Reading a minibinder interface on ATP synthase subunit delta

The target, from bacterial ATP synthase subunit delta: MKEMIVKRYVKALFENFGDDRLNDFLSSLNKISSLYGMEKFKTILQSPDVEKQTKEEFVLSCVDQKDKEVVNFIKLLSSNDRLLLIPNITKELQRRVSQRDNIYEGELISDWDISKEEVKKLENGFGKKFGATVKLNVSKGDYPGIKIAIDGLGVEASFSVDRLKAQITEHILKAI

The starting binder, a 68-residue miniprotein: SDESRELYEEYQRIYRRMARGPTEETEEEMAELFLRVVLFLPNNSDDEVPESLQEVVDDFLIRIRRRR

Here is the predicted structure of the unmutated complex.
């Protein structure tokens, strides 16, 4: 399905480009992909009333024309009606590049204030345990608890005060 | 291992205190224990949770799938 197509494009990029060129390619795709967050941009590319070549030229206007490899890749996607896959391709390419460089980003969401020192301790602990470099993006939660997710390392953990309190109450009632 | 037993015993100690009446202090202690358990569990060579901690892992909804 869509995931298989995306993975095939990313595999082809890895097979045709060296590490430094892939980093440059990824940088270019990140710039293009950020534009898909704009509703006006997305609406144009999704419209059946806009010609394929017009959509192609629209995306290409956001690219350095001297970068022939990126230009050619966009033209390839356009010819296959796959310009809407650029965000998915970018995300998968980023995942594969991070895997190659052994760098993993994660999320830490908490209602408590977690100090920078504690965040660094967590990053170092995960890094040592997985033989990797870990960066945690910290944000305030909207529930009493802590959520940690590190994509690519398979880490997902979620602590909820309210859930734990409910479990304790249930356990007490069963013991009676 | 000794560390997994110590984590389980600390979980039980805080749990019993919360069962008598949860406080902000016990909730924060449990949150700190959660972080220690999460750090203890990553990089299991066989992706198995130590049996002594299985109850804690289930209560904390910890899922650590695997490494390569």
């Amino acid at each position: 399905m869509k995931e298989m197509i995306v993975k095939r494009y990313v595999k082809a990029l890895f097979e045709n480009f060296g590490d430094d060129r892939l980093n440059d390619f990824l940088s270019s795709l990140n710039k293009i992909s950020s534009l898909y967050g704009m509703e006006k941009f997305k609406t144009i590319l999704q419209s059946p009333d806009v010609e394929k070549q017009t959509k192609e030229e629209f995306v290409l206007s956001c690219v350095d024309q001297k970068d022939k490899e990126v230009v050619n890749f966009i033209k390839l996607l356009s010819s296959n009606d796959r310009l809407l896959l650029i965000p998915n391709i970018t995300k998968e390419l980023q995942r594969r590049v991070s895997q190659r460089d052994n760098i993993y980003e994660g999320e830490l969401i908490s209602d408590w204030d977690i100090s920078k020192e504690e965040v660094k301790k967590l990053e170092n602990g995960f890094g040592k345990k997985f033989g990797a470099t870990v960066k945690l993006n910290v944000s305030k939660g909207d529930y009493p608890g802590i959520k940690i997710a590190i994509d690519g390392l398979g880490v997902e953990a979620s602590f909820s005060v309210d859930r734990l309190k409910a479990q304790i109450t249930e356990h007490i009632l069963k013991a009676i | 291992s000794d560390e997994s037993r110590e984590l389980y015993e600390e979980y039980q100690r805080i749990y019993r205190r919360m069962a008598r009446g949860p406080t902000e202090e016990t909730e924060e202690e449990m949150a700190e224990l959660f972080l220690r358990v999460v750090l203890f569990l990553p990089n299991n060579s066989d992706d198995e949770v130590p049996e002594s901690l299985q109850e804690v892992v289930d209560d904390f909804l910890i899922r650590i799938r695997r490494r390569r």

The site combines helices and strands. The binder's second helix lies along a largely hydrophobic target surface that includes W112, L122, F126, I146, A157 and F159. Its first helix meets target L164, I168 and H171, while its tail runs beside the target strand around E156. None of these binders has been made or tested, so every structure and binding effect here is a prediction.

Each mutant is built on the best design so far, called the baseline, and compared with it. A replacement is carried forward only if it ranks better.

Y15F ranks about the same as the starting design. In the binder's first helix, tyrosine rests against target I168 and hydrogen-bonds to H171. Phenylalanine lacks the hydroxyl for that bond but leans on both residues, which suggests that the ring is enough.

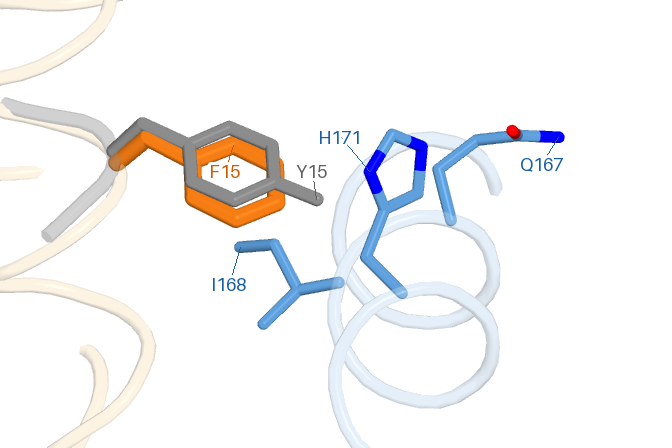
Y15F beside target Q167, I168 and H171, with the old side chain in gray, the new one in orange and target residues in blue. Dashes in these pictures mark polar contacts in a single prediction; the description keeps to bonds found in a majority of the models.

L61R is predicted to bind better and becomes the baseline. Leucine, in the loop that forms the binder's tail, lies against target R163. Arginine keeps that contact but brings one positive charge close to another, which would normally cost something. The contacts do not explain the gain.

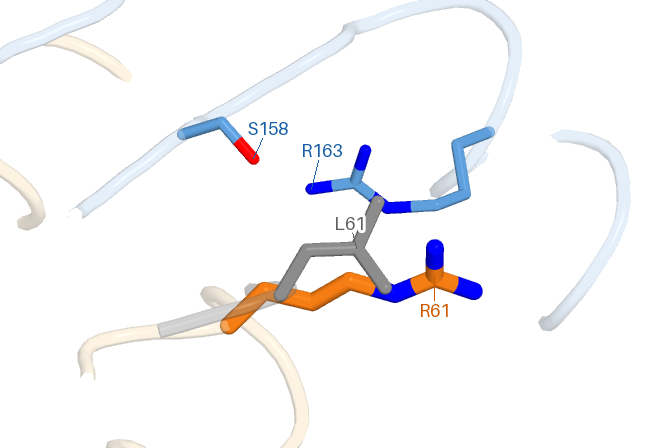
L61R with target S158 and R163.

M30S is computed to be unfavorable. Methionine reaches from the binder's second helix to target F159 and L164, whereas serine touches only F159. The short, polar side chain probably leaves this greasy space underfilled.

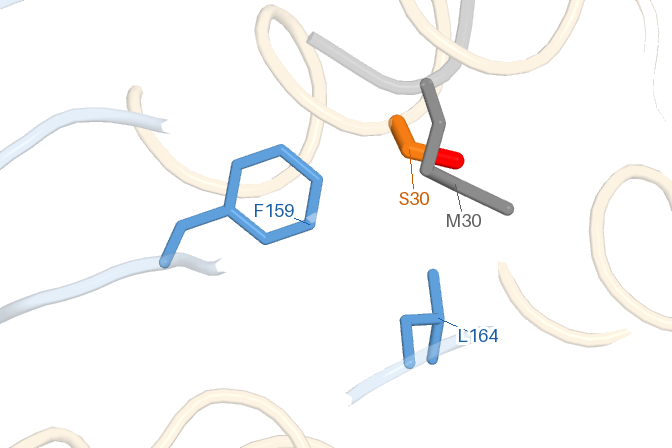
M30S with target F159 and L164.

I64Q ranks worse. In the baseline, this isoleucine in the binder's tail sits against target F130. Glutamine gives up that contact and only grazes K129 and G154. A likely reading is that the tail needs a hydrophobic anchor here, which an amide supplies poorly.

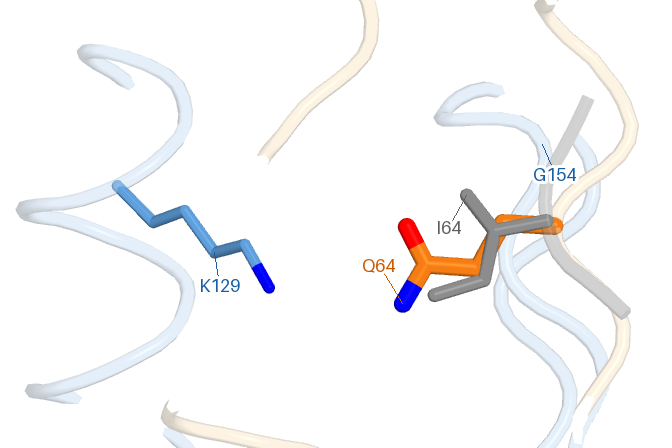
I64Q near target K129 and G154, with the old binder superimposed on the new pose.

E28N leaves the ranking essentially unchanged. Glutamate in the binder's second helix lies against target W112, and asparagine hydrogen-bonds to that tryptophan instead. The two ways of meeting it appear about equally useful.

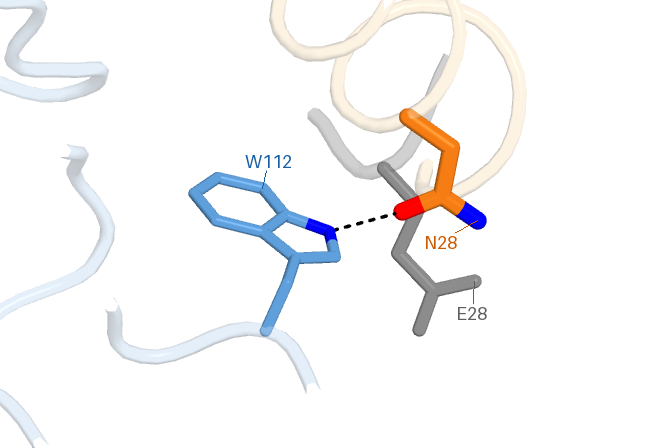
E28N with target W112.

P42L is predicted to stabilize the complex, and it joins L61R in the baseline. At the end of the binder's second helix, leucine meets the same target residues as proline did: G125, F126 and K129. Nearby, the backbone of binder N44 gains a hydrogen bond to K129, and binder D47 forms a salt bridge with it. Binder V38 loses touch with target F126, and binder R65 loses its backbone bond to G154. Removing proline's rigid ring may let the helix end and the following loop settle more comfortably.

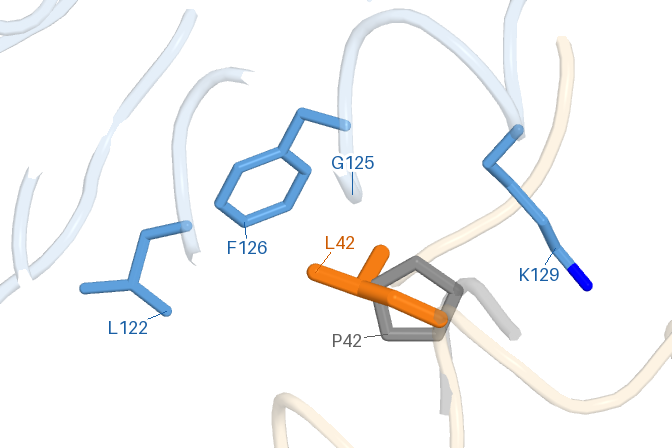
P42L with target L122, G125, F126 and K129.

D59N makes no appreciable difference to predicted binding. This position in the binder's third helix hydrogen-bonds to target R163 through its backbone, and asparagine preserves the bond. The aspartate's negative charge seems dispensable, even with an arginine nearby.

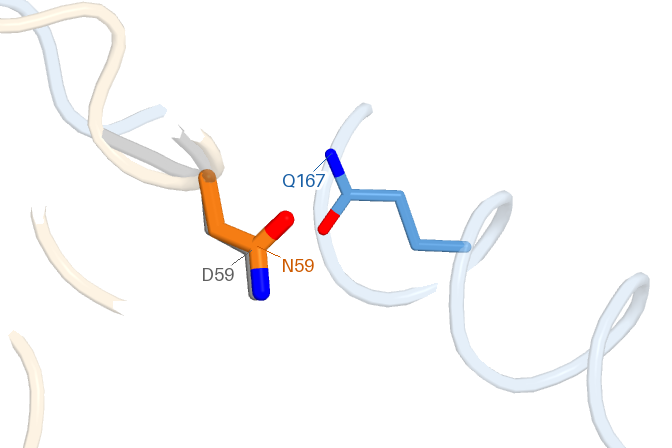
D59N with target Q167.

With A31P, the design ranks worse. Alanine sits within the binder's second helix against target W112 and F159, and proline still touches both. However, proline cannot donate the backbone hydrogen bond that a helix relies on, so local distortion is a plausible cause. Consistent with that, binder E28 loses its contact with W112.

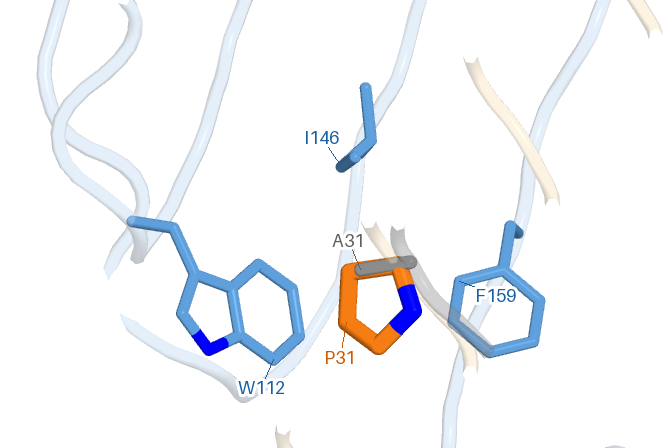
A31P with target W112, I146 and F159.

L39N is computed to be neutral. Leucine in the binder's second helix contacts target K121 and L122. Asparagine keeps K121, lets go of L122 and adds a hydrogen bond to E118. With charged target residues so close, a polar contact can apparently stand in for a hydrophobic one.

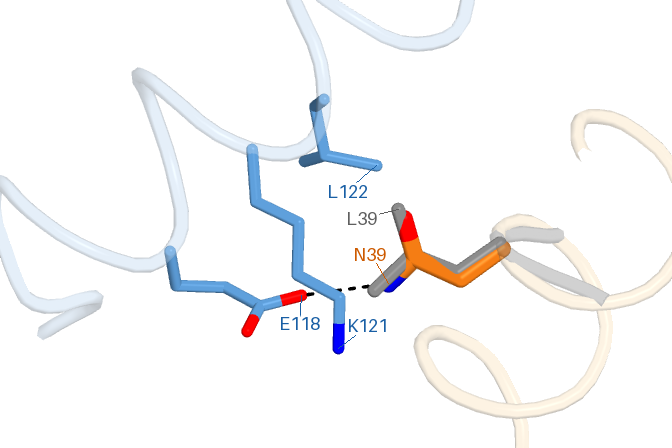
L39N with target E118, K121 and L122.

F60D is predicted to bind far worse. Phenylalanine in the binder's third helix rests on target F159, while its backbone hydrogen-bonds to the backbone of S158. Aspartate still touches F159, but the bond is gone. Other mutants lose that bond at little cost, so the larger problem is probably a small, charged group taking the place of an aromatic ring on a hydrophobic surface.

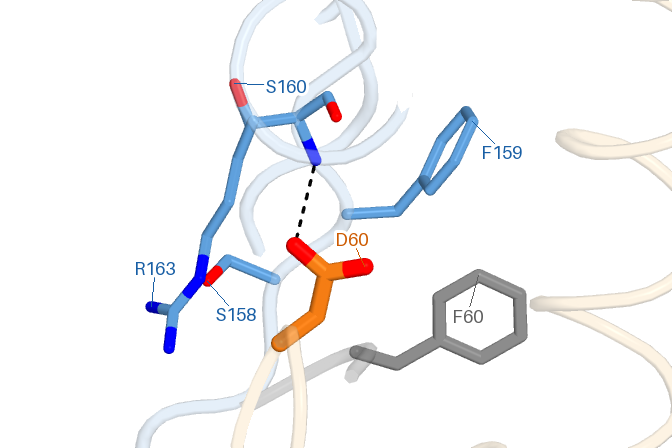
F60D with target S158, F159, S160 and R163.

F34H also ranks far worse. From the binder's second helix, phenylalanine nestles among target I146, I148, A157, S158 and F159. Histidine retains I146, A157 and F159 but loses the others, and binder F60 loses its backbone bond to S158. The smaller, polar ring likely gives up favorable interactions with water and gets little back from these mostly nonpolar neighbors.

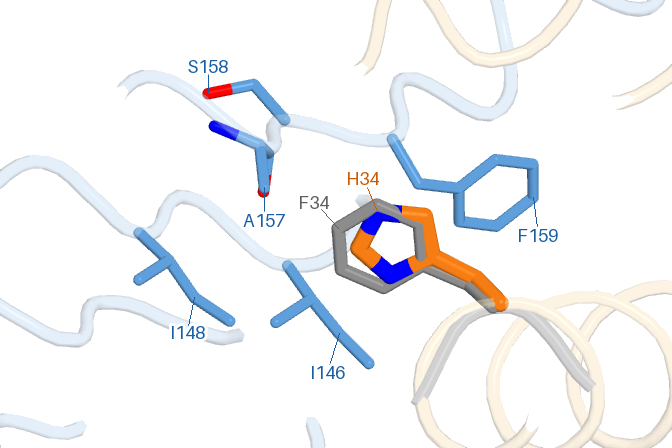
F34H with target I146, I148, A157, S158 and F159.

R67N ranks level with the baseline. Near the tip of the binder's tail, arginine only brushes target L153 and G154, and asparagine makes no lasting contact with the target. There seems to be little to lose at this position.

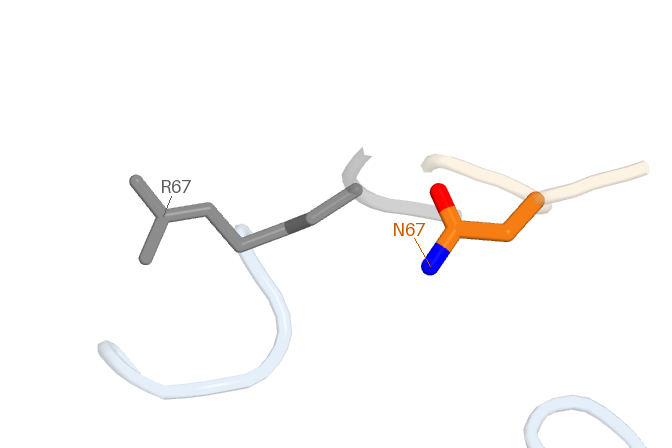
R67N, with the old binder superimposed on the new pose and no target residue near enough to draw.

D59F is predicted to destabilize the complex. Phenylalanine picks up contacts with target L164 and Q167, but the position's backbone hydrogen bond to R163 disappears. Since asparagine kept both the bond and the ranking, the bulky ring may be nudging the binder's backbone out of place. New side-chain contacts do not guarantee a gain.

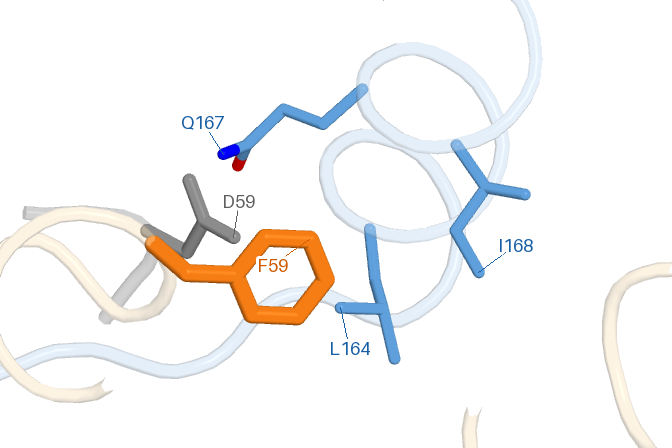
D59F with target L164, Q167 and I168.

A19E has no clear effect on predicted binding. Alanine in the binder's first helix is just within reach of target I168 and I172. The longer glutamate makes firmer contact with I168 but gains no salt bridge, and the extra contact appears to be worth little.

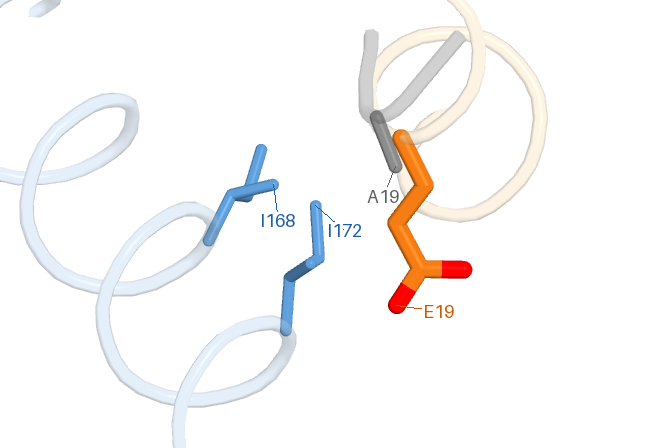
A19E with target I168 and I172.

For L35K, the ranking holds steady. Leucine in the binder's second helix touches target I114 and I146. Lysine loses I114, keeps I146 and forms a salt bridge with E118, although binder E32 now sits close to that same negative charge. Lysine's hydrocarbon stem and charged tip plausibly suit this border between nonpolar and acidic surface, with gains and losses canceling.

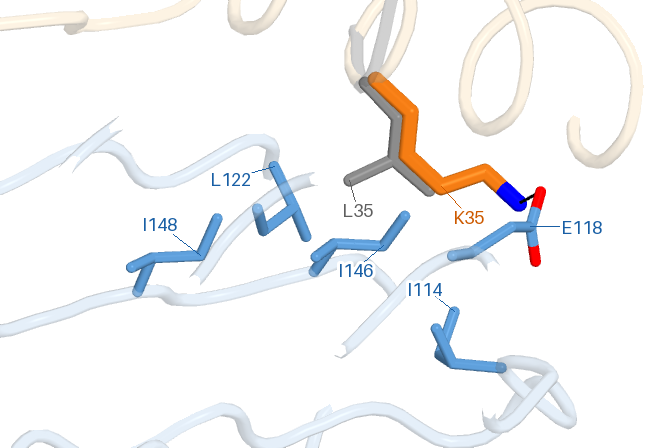
L35K with target I114, E118, L122, I146 and I148.

E28R is predicted to bind about as well as the baseline. Arginine lies against target W112 just as glutamate does. With acidic, neutral and basic side chains all tolerated, charge seems to matter little at this binder position.

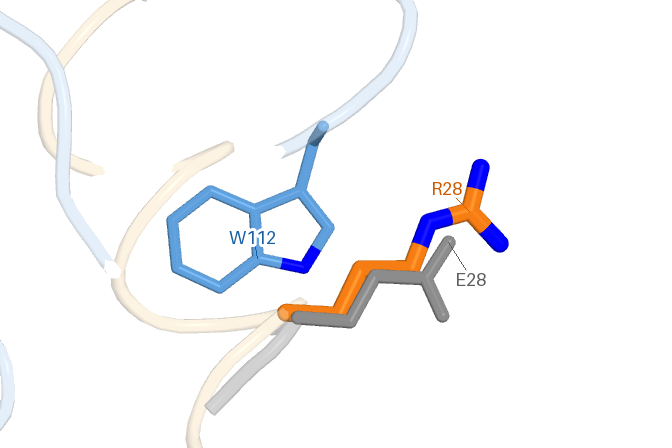
E28R with target W112.

L42V comes out even in the ranking. Valine keeps leucine's contacts with target G125 and F126 but no longer reaches K129, while binder V38 regains F126. This fits the idea that the earlier gain came from replacing proline with an ordinary hydrophobic residue, without requiring leucine's exact shape.

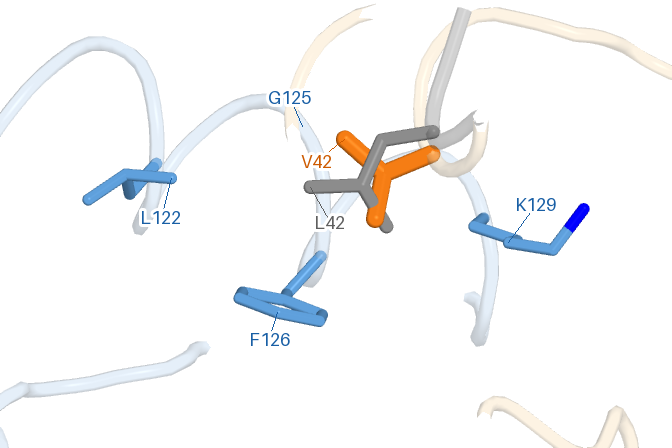
L42V with target L122, G125, F126 and K129.

The best design overall is L61R+P42L. It ranks far better than the start, and its interface is predicted with confidence.

Its sequence: SDESRELYEEYQRIYRRMARGPTEETEEEMAELFLRVVLFLLNNSDDEVPESLQEVVDDFRIRIRRRR

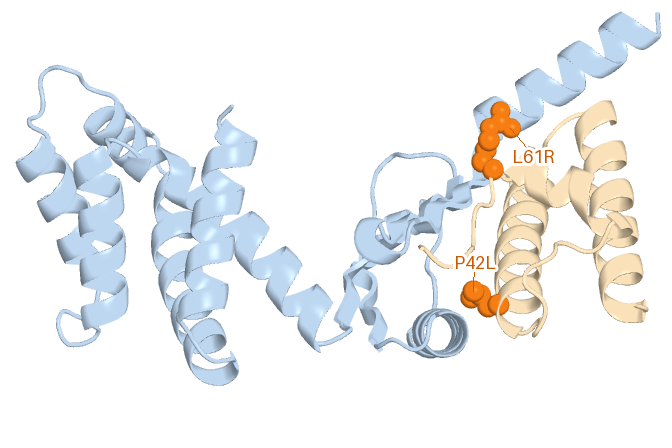
The whole final complex, with the target in pale blue, the binder in pale orange and the side chains that differ from the start as orange spheres.

The predictions favor a binder that covers the target's hydrophobic surface around F159 with large nonpolar side chains. Binder F34, set among I146, I148, A157 and F159, and binder F60, also against F159, carry the most weight among the positions tried. They are supported by binder M30, which reaches F159 and L164, and binder I64, which meets F126 and F130. Polar or charged replacements rank worse at each of these positions.

The backbone appears to matter too. The models favor alanine over proline at binder position 31, leucine or valine over proline at 42, and a compact aspartate or asparagine at 59 that preserves the hydrogen bond to target R163. Arginine is preferred to leucine at binder position 61, for reasons the contacts leave open.

Elsewhere there is more freedom. Binder position 15 accepts tyrosine or phenylalanine, and positions 19, 28, 35, 39 and 67 tolerate the polar or charged residues tried, though without predicted benefit. The things to avoid are polarity at the hydrophobic anchors, proline in the second helix and a bulky ring at position 59.